Q: How does a nanobody grip a site where exposed aromatic rings sit among charged side chains? It has to cover the rings without stranding the charges. The target is Regulation of enolase 1, from Pseudomonadota.

Target sequence: MFEQASWLNQPTEWTLDDGTLRVTSDDKTDFWRKTSYGFIRDSGHFFGVATDGDFTAQMHVAGHYATLYDQAGLMVRIDEEHWIKCGVEFSDGQLWLSTVLTAGQSDWAVSAAPAMPNGFWLRVTVSEGVIRVQYSVDGKLWPLLRLAPFPASARYLVGPMCCTPERGGLEVAFSQFSAGPAQRKDLHDLT

Starting nanobody: EVQLVESGGGLVQPGGSLRLSCAASGYTFSLNVMGWYRQAPGKGREFVAAILRSGDTNYADSVKGRFTISRDNSKNTVYLQMNSLRAEDTAVYYCAAARRYHDIPAYWGQGTQVTVSS

Computed backbone of the complex, before any changes:
Amino acid sequence: MFEQASWLNQPTEWTLDDGTLRVTSDDKTDFWRKTSYGFIRDSGHFFGVATDGDFTAQMHVAGHYATLYDQAGLMVRIDEEHWIKCGVEFSDGQLWLSTVLTAGQSDWAVSAAPAMPNGFWLRVTVSEGVIRVQYSVDGKLWPLLRLAPFPASARYLVGPMCCTPERGGLEVAFSQFSAGPAQRKDLHDLT
Amino acid sequence: EVQLVESGGGLVQPGGSLRLSCAASGYTFSLNVMGWYRQAPGKGREFVAAILRSGDTNYADSVKGRFTISRDNSKNTVYLQMNSLRAEDTAVYYCAAARRYHDIPAYWGQGTQVTVSS
């Protein structure tokens, strides 16, 4: 649940009802830091829950993506220079799995996405200076999307993220959010 | 598709000024980022300055306070005012354009030589 969650860049239109967060994105919102031309954007919508150190969080995401760079997923954030956003991103007429890891500057990766007619799940685990990102289309099998260094911290913010760099009005629903102690699963245990 | 043509380069003494221009033609409606790169002999191409259609600007640290980028959206033209020029500013200056601020440049001009020497 989203207990004690708070907004970074609260959207004009949102509701939280029975554990489902519904957001309509504001116009020209993004999270991006410096890469290519040095511009910084920190205007994306992020609904963050504080952690007590290392953690695993997961969530279901469903959205009506249509415009270049429409994005929705999960963000883990320490501060404006240290964060990751992960999930899906619309580009070239289709959805891609996408991550942007920022450590002073943004490092962007995309990969082919499977069909997601009923949305998808994301799971992130931060433990001992490493972040592990998994996704699922059925809630049962959780392939690895990304493994990366991530600063060790006593506290992180984690939660729903969406942004639309080229428009407003992306409708996204975030549900089944949980955050708790970091899972101790083998990297190849896809459950 | 899109052509970028630079002008305004030349020879100038240290401390002097030059103004570069870059006119975009062709299919220009989605060029939200325009900017300048430069390449000195034997070095890689480096970022100088960029400007968004909105007017937002960013500069490389080496030119902040000395160079000013501006654009005229009605003419699809970007300008680089270079003041307090130094020998290390000697380079071929390239106009560049892209659709978005996180894209790499998609279009490049042919370059214009700027030489700063006594």
């Amino acid at each position: 649940m989203f207990e004690q969650a708070s907004w970074l860049n609260q959207p004009t239109e949102w509701t939280l009802d029975d554990g489902t967060l519904r957001v309509t994105s504001d116009d020209k919102t993004d999270f991006w830091r410096k890469t290519s031309y040095g511009f910084i954007r920190d205007s994306g919508h992020f609904f963050g829950v504080a952690t007590d150190g290392d953690f695993t969080a997961q969530m279901h995401v469903a959205g009506h993506y249509a415009t270049l760079y429409d994005q929705a997923g999960l963000m883990v954030r320490i501060d404006e220079e240290h964060w990751i956003k992960c999930g899906v991103e619309f580009s070239d007429g289709q959805l891609w799995l996408s991550t942007v890891l920022t450590a002073g500057q943004s490092d962007w990766a995309v990969s082919a996405a499977p069909a997601m007619p009923n949305g998808f799940w994301l799971r992130v685990t931060v433990s001992e200076g490493v972040i592990r990102v998994q996704y699922s289309v059925d809630g049962k099998l959780w392939p690895l999307l990304r493994l990366a260094p991530f600063p060790a911290s006593a506290r992180y913010l984690v939660g729903p993220m969406c942004c639309t760099p080229e428009r407003g009005g992306l409708e996204v629903a975030f549900s089944q959010f949980s955050a708790g102690p970091a899972q101790r699963k083998d990297l190849h245990d896809l459950t | 598709e899109v052509q970028l043509v630079e002008s305004g380069g030349g020879l100038v003494q240290p401390g002097g000024s030059l103004r570069l221009s870059c006119a975009a033609s062709g299919y220009t409606f989605s060029l939200n980022v325009m900017g300048w790169y430069r390449q000195a002999p034997g070095k890689g191409r480096e970022f100088v300055a960029a400007i968004l259609r909105s007017g937002d600007t960013n500069y490389a640290d080496s030119v902040k306070g000395r160079f000013t980028i501006s654009r005229d959206n009605s003419k699809n033209t970007v300008y680089l005012q270079m003041n307090s020029l130094r020998a290390e500013d000697t380079a071929v200056y390239y106009c560049a354009a892209a659709r978005r601020y996180h894209d790499i440049p998609a279009y490049w001009g042919q370059g214009t030589q700027v030489t700063v020497s006594s």

A: It needs both close nonpolar packing and well-placed polar partners. All structures and effects here come from structure prediction, with no binding measured. Numbering runs sequentially along each chain, not by an antibody scheme.

In the starting model, the nanobody's Val33, Phe47, Ala50 and Pro105 gather around target Tyr37. Its CDR2 loop covers target Phe39, while CDR3 reaches target Trp32, Tyr69 and nearby charges. Each variant mutates the incumbent, the best design so far, and is compared with it.

Q: What does leucine 52 to isoleucine do in CDR2?

A: It is predicted to be harmful. Leu52 packs against target Phe39, whereas the isoleucine variant cannot be placed with confidence. Branching nearer the backbone may suit that ring less well, but the model is too uncertain to show it.

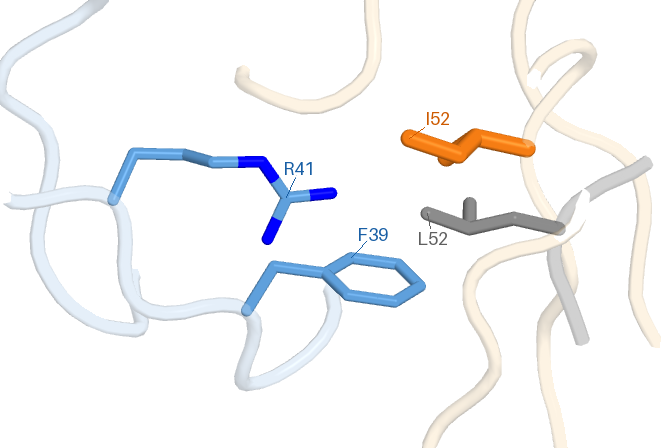
Leucine 52 to isoleucine near target Phe39 and Arg41, with the old side chain gray, the new one orange and target residues blue. These views use one predicted model apiece and draw its polar contacts as dashes; a bond that most other predictions lack is treated as absent in the text.

Q: And alanine 98 to glycine, in CDR3?

A: This is predicted to be harmless, with no gain either. Both residues only graze target Tyr37. The nanobody's own Tyr37, in the framework, gains a hydrogen bond to the backbone of target Ser36, while its Asp103 loses bonds to target Tyr37 and Tyr69. These changes may cancel, and Ala98 stays.

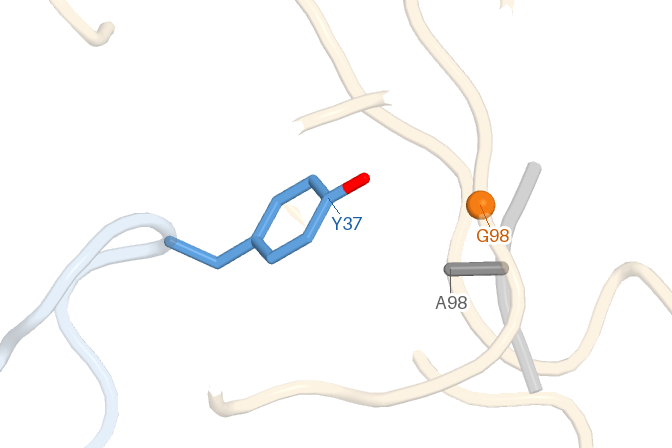
Alanine 98 to glycine beside target Tyr37.

Q: What about tyrosine 101 to valine, also in CDR3?

A: The predicted effect is negative. Tyr101 hydrogen-bonds to target Asp30 and lies against target Trp32 and Arg41. With valine, no reliable arrangement emerges, perhaps because it lacks both the reach and a polar tip.

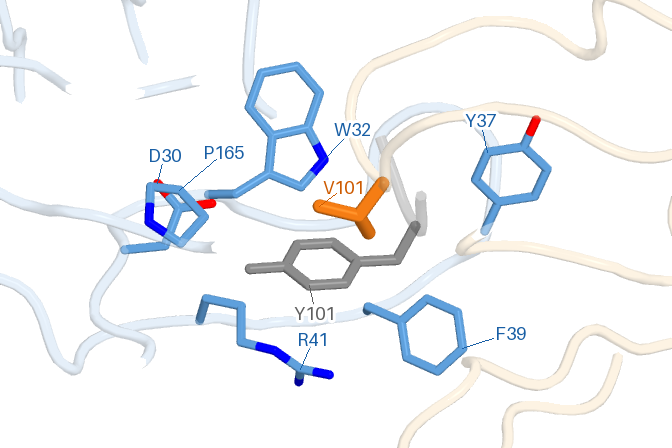
Tyrosine 101 to valine, with target Asp30, Trp32, Tyr37, Phe39, Arg41 and Pro165.

Q: Next door, how does histidine 102 to lysine fare?

A: The prediction is essentially unchanged. Histidine touches target Trp32, Tyr69 and Trp108. Lysine keeps the first two, forms a salt bridge with target Asp30 and bonds through its backbone to target Ser36. Losing Trp108 and approaching the target's positive Lys85 may offset those gains, so His102 stays.

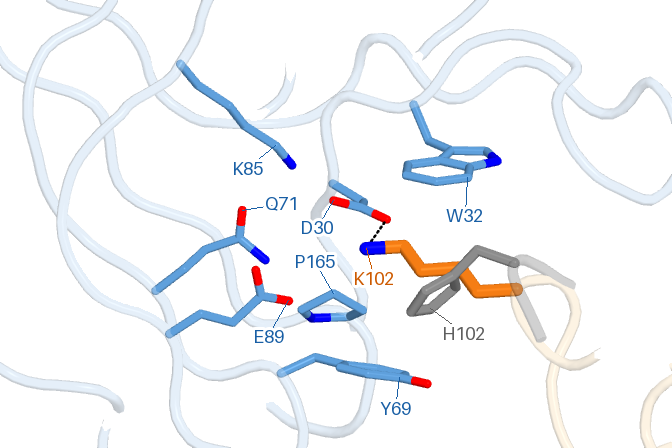
Histidine 102 to lysine among target Asp30, Trp32, Tyr69, Glu89 and Lys85.

Q: Suppose aspartate 56 to threonine in CDR2 comes with tyrosine 101 to arginine?

A: The pair is predicted to be neutral. Thr56 replaces a salt bridge to target Arg41 with a hydrogen bond, and packs against that residue and target Phe39. Arg101 pairs with target Asp30 and lies against target Tyr69 and Pro165, leaving Trp32 and Arg41. Meanwhile the nanobody's Arg100 switches from target Glu166 to Asp92. The separate effects are unknown, and neither mutation is kept.

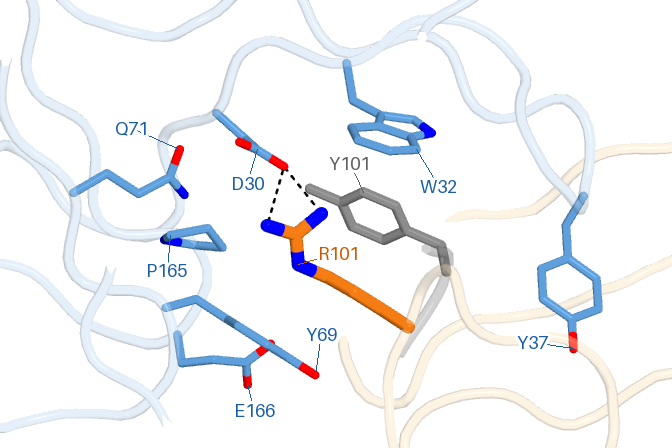
Tyrosine 101 to arginine, with target Asp30, Trp32, Tyr69, Pro165 and Glu166.

Q: What happens with alanine 50 to methionine, in CDR2?

A: It is predicted to destabilize the complex severely. Ala50 fits against target Tyr37 and Phe39, and the variant has no dependable docking position. There is probably too little room by those rings for a long side chain.

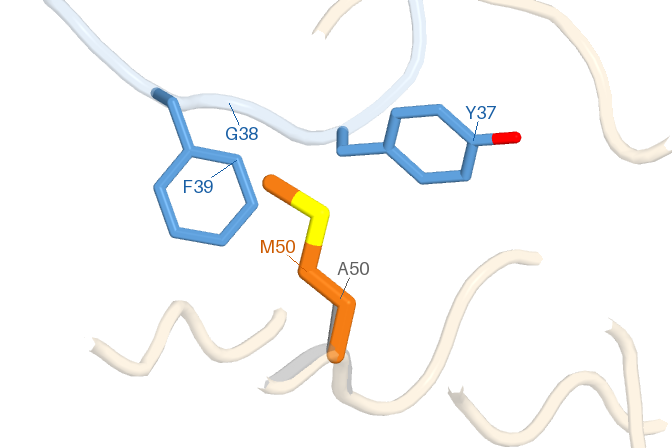
Alanine 50 to methionine, laid onto the earlier design's pose, with target Tyr37, Gly38 and Phe39.

Q: And leucine 52 to lysine?

A: The predicted effect is strongly negative. Leucine's contact with target Phe39 gives way to a model too uncertain to read. Lysine plausibly brings an unwelcome charge to a nonpolar contact near the target's positive Arg41.

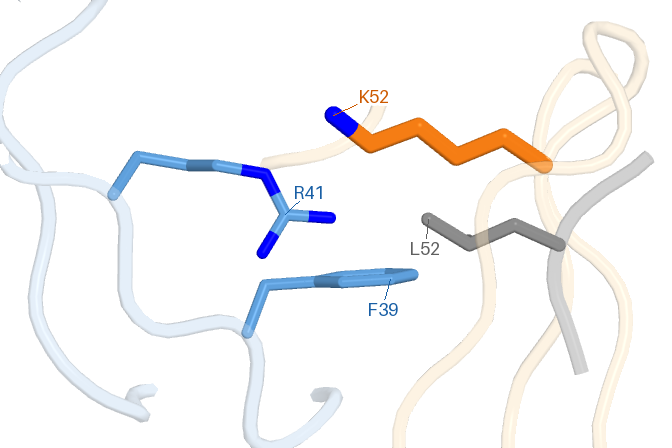
Leucine 52 to lysine near target Phe39 and Arg41.

Q: How about aspartate 56 to methionine?

A: That is predicted to be helpful. The salt bridge to target Arg41 goes, but methionine lies against both Arg41 and target Phe39. Nanobody Tyr101 gains a hydrogen bond to Arg41, while Asp103 loses its bond to target Tyr69. In this setting, the added packing may outweigh the lost ion pair. The variant becomes the incumbent.

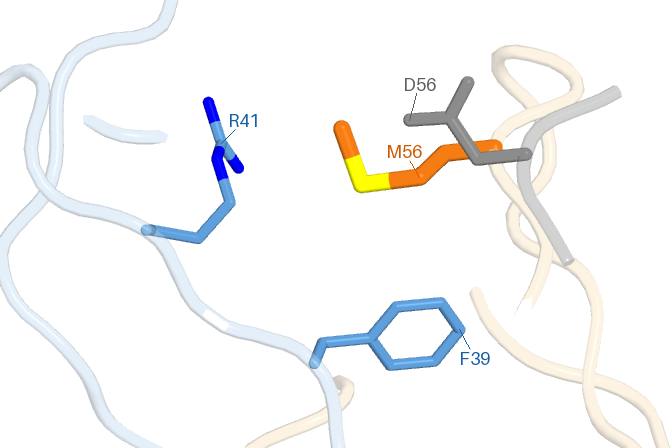
Aspartate 56 to methionine beside target Phe39 and Arg41.

Q: What does proline 105 to phenylalanine do in CDR3?

A: The mutation is predicted to destabilize the complex. Pro105 rests on target Tyr37, and with phenylalanine the nanobody's placement becomes doubtful. The larger ring may crowd that tyrosine, or the loop may need proline's constrained backbone. Proline stays.

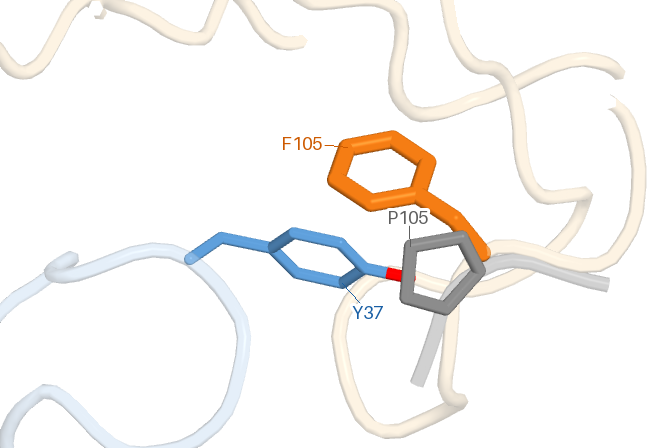
Proline 105 to phenylalanine beside target Tyr37.

Q: What if asparagine 58 to serine, in CDR2, accompanies histidine 102 to arginine?

A: Together they are predicted to stabilize the complex. Like asparagine, Ser58 hydrogen-bonds to the backbone of target Tyr37 and touches target Gly38 and Phe39. Arg102 keeps histidine's packing on target Trp32 and Trp108, adding Tyr69, salt bridges to Asp30 and Glu89, and a bond from its backbone to Ser36, though target Lys85 is close.

Arginine's flat, charged end suits a patch of rings and acids, but neither mutation appears alone, so the credit cannot be divided. Both enter the incumbent.

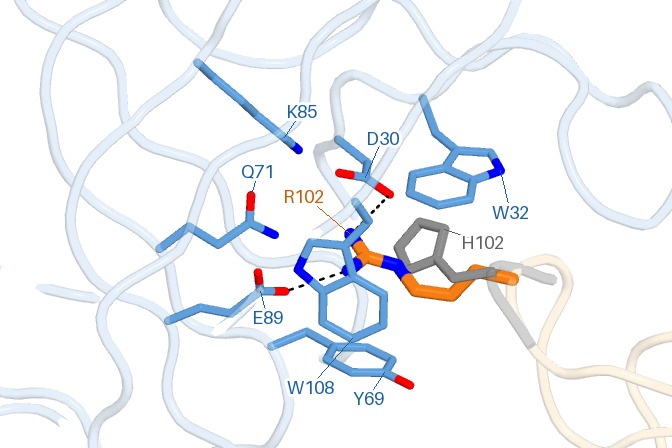
Histidine 102 to arginine among target Asp30, Trp32, Tyr69, Lys85, Glu89 and Trp108.

Q: On this incumbent, what does leucine 52 to isoleucine do?

A: Its predicted effect is negative. This time isoleucine is modelled against target Phe39, just as leucine is. The contacts do not explain the loss, and leucine remains.

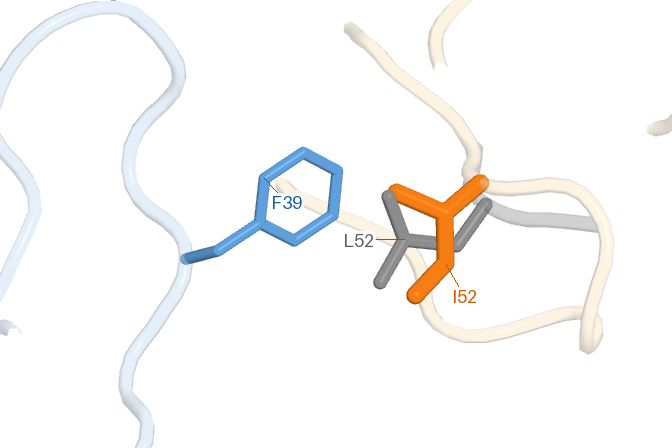
Leucine 52 to isoleucine beside target Phe39.

Q: And aspartate 103 to glutamate, in CDR3?

A: The predicted effect is positive. Both residues bond through their backbone to target Tyr37, but glutamate also makes the hydrogen bond to target Tyr69 that the incumbent lacks. Its extra methylene probably supplies the reach. Glu103 is carried forward.

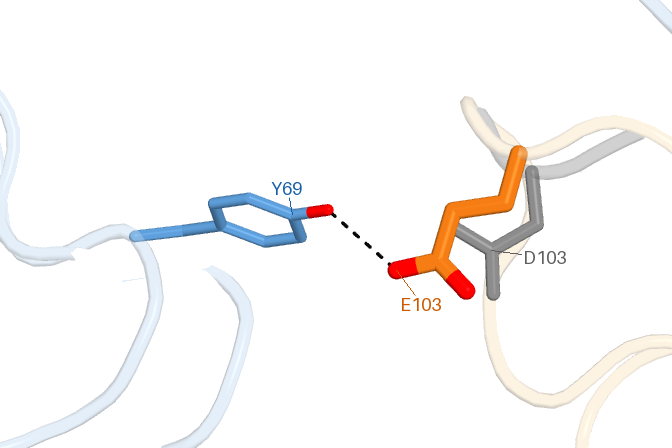
Aspartate 103 to glutamate beside target Tyr69.

Q: What comes of methionine 56 to aspartate, which restores the starting residue?

A: It is predicted to be helpful, and the incumbent takes it. Methionine's packing on target Phe39 and Arg41 dwindles to slight contact, and nanobody Arg102 loses its salt bridge to target Asp30, so the contacts offer no explanation. The opposite swap is favored before positions 58, 102 and 103 change, suggesting that the preference here depends on the rest of the interface.

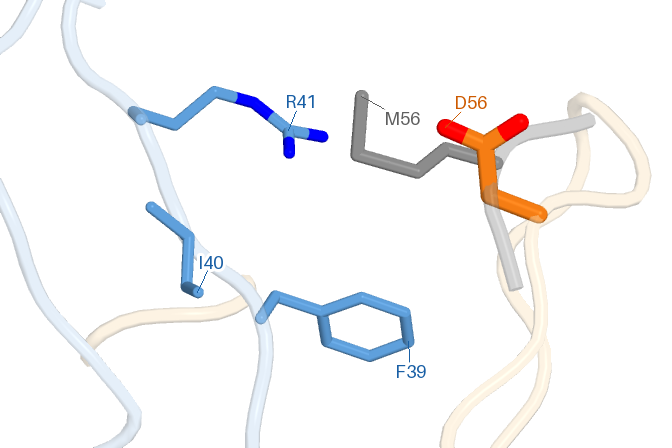
Methionine 56 to aspartate, with target Phe39, Ile40 and Arg41.

Q: How does isoleucine 104 to proline fare in CDR3?

A: It is predicted to stabilize the complex. Either residue only brushes target Ser36 and Tyr37, so direct contact does not account for the gain. Proline might hold the loop in a shape that suits its neighbors. Pro104 joins the incumbent.

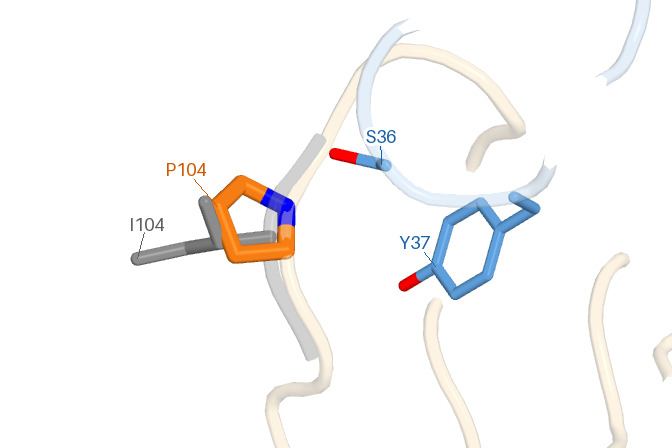
Isoleucine 104 to proline near target Ser36 and Tyr37.

Q: With those changes in place, what about leucine 52 to isoleucine?

A: Once again it is predicted to be harmful, and Leu52 stays. Both isomers touch target Phe39. The same result in three backgrounds suggests that shape matters here as well as nonpolar character.

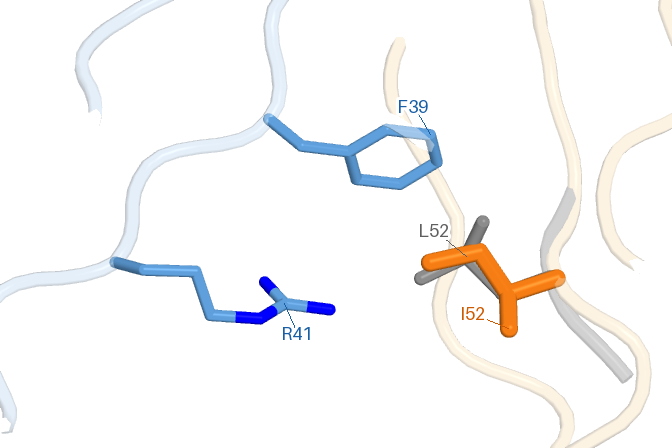
Leucine 52 to isoleucine, with target Phe39 and Arg41.

Q: And alanine 98 to glycine in this background?

A: Now the predicted effect is positive, and Gly98 is kept. Where alanine hardly meets target Tyr37, the backbones of Gly98 and neighboring Ala97 both hydrogen-bond to it. Nanobody Glu103 moves its backbone bond from target Tyr37 to Ser36, and nanobody Phe47 gains contact with target Gly38. Arg102 leaves target Trp108 but also escapes Lys85.

Removing the methyl group may let the loop settle around the tyrosine. Since the same mutation is neutral in the starting design, the benefit seems to depend on the intervening changes.

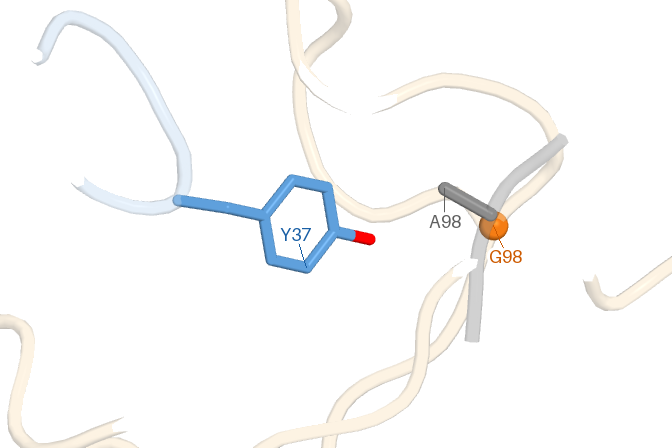
Alanine 98 to glycine next to target Tyr37.

Q: What does alanine 97 to threonine do at the base of CDR3?

A: It is predicted to be harmless but no improvement. The hydrogen bond to target Tyr37 persists, as one would expect of a bond made by the backbone. The incumbent keeps Ala97.

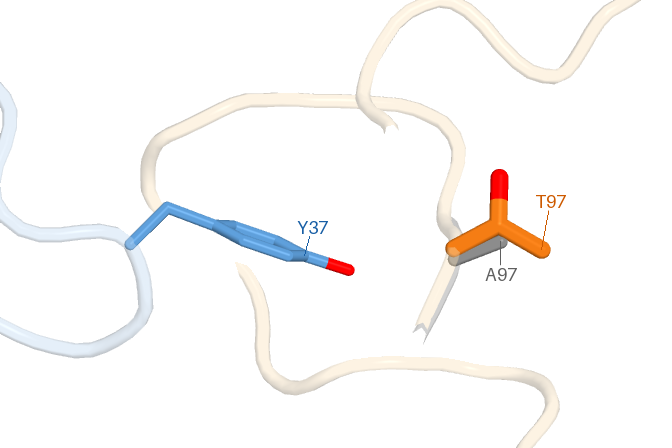
Alanine 97 to threonine beside target Tyr37.

Q: And glutamate 103 to glycine?

A: That is predicted to destabilize the complex. Glu103 bonds to target Tyr69 and, through its backbone, to target Ser36, whereas glycine only skims Ser36 and Tyr37. Nanobody Arg102 picks up backbone bonds to Ser36 and a salt bridge to target Asp30, apparently too little to compensate. Glu103 stays.

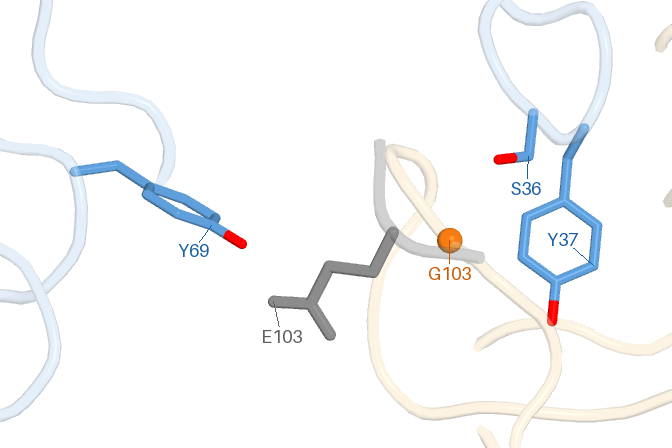
Glutamate 103 to glycine, with target Ser36, Tyr37 and Tyr69.

Q: Which design comes out best overall?

A: The incumbent carrying Ser58, Gly98, Arg102, Glu103 and Pro104. Its predicted complex is far more favorable than the starting one, and its interface is modelled with confidence. Position 56 is aspartate, as at the start, and forms a salt bridge with target Arg41 in this model.

Final nanobody: EVQLVESGGGLVQPGGSLRLSCAASGYTFSLNVMGWYRQAPGKGREFVAAILRSGDTSYADSVKGRFTISRDNSKNTVYLQMNSLRAEDTAVYYCAAGRRYREPPAYWGQGTQVTVSS

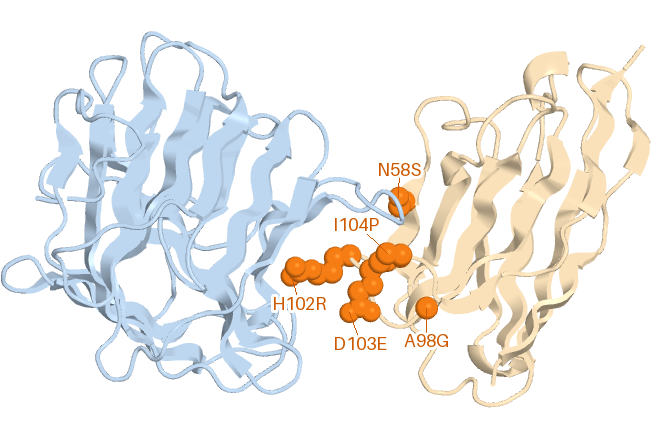
The whole final complex, with the target pale blue, the nanobody pale orange and side chains that differ from the start as orange spheres.

Q: So what does this target want from a binder?

A: The predictions favor a close enclosure for target Tyr37 and Phe39. The nanobody supplies Val33, Phe47 and Pro105 for packing, a small Ala50 against both rings, and Leu52 on Phe39. Ser58 bonds to the target's backbone, while the backbones of residues 97 and 98 bond to target Tyr37. Glycine at 98 is favored only in the later setting, which includes proline at 104.

Around that core, they favor long side chains with polar ends. Nanobody Tyr101 reaches target Asp30, Arg100 pairs with target Glu166, Arg102 lies on target Trp32 and Tyr69 while pairing with Glu89, and Glu103 bonds to target Tyr69. Position 56 suits aspartate or methionine, depending on its surroundings.

They disfavor bulk at 50 and 105, isoleucine or lysine at 52, valine at 101 and glycine at 103. A new salt bridge alone does not assure a predicted gain, so each charge needs judging together with the packing and hydrogen bonds around it.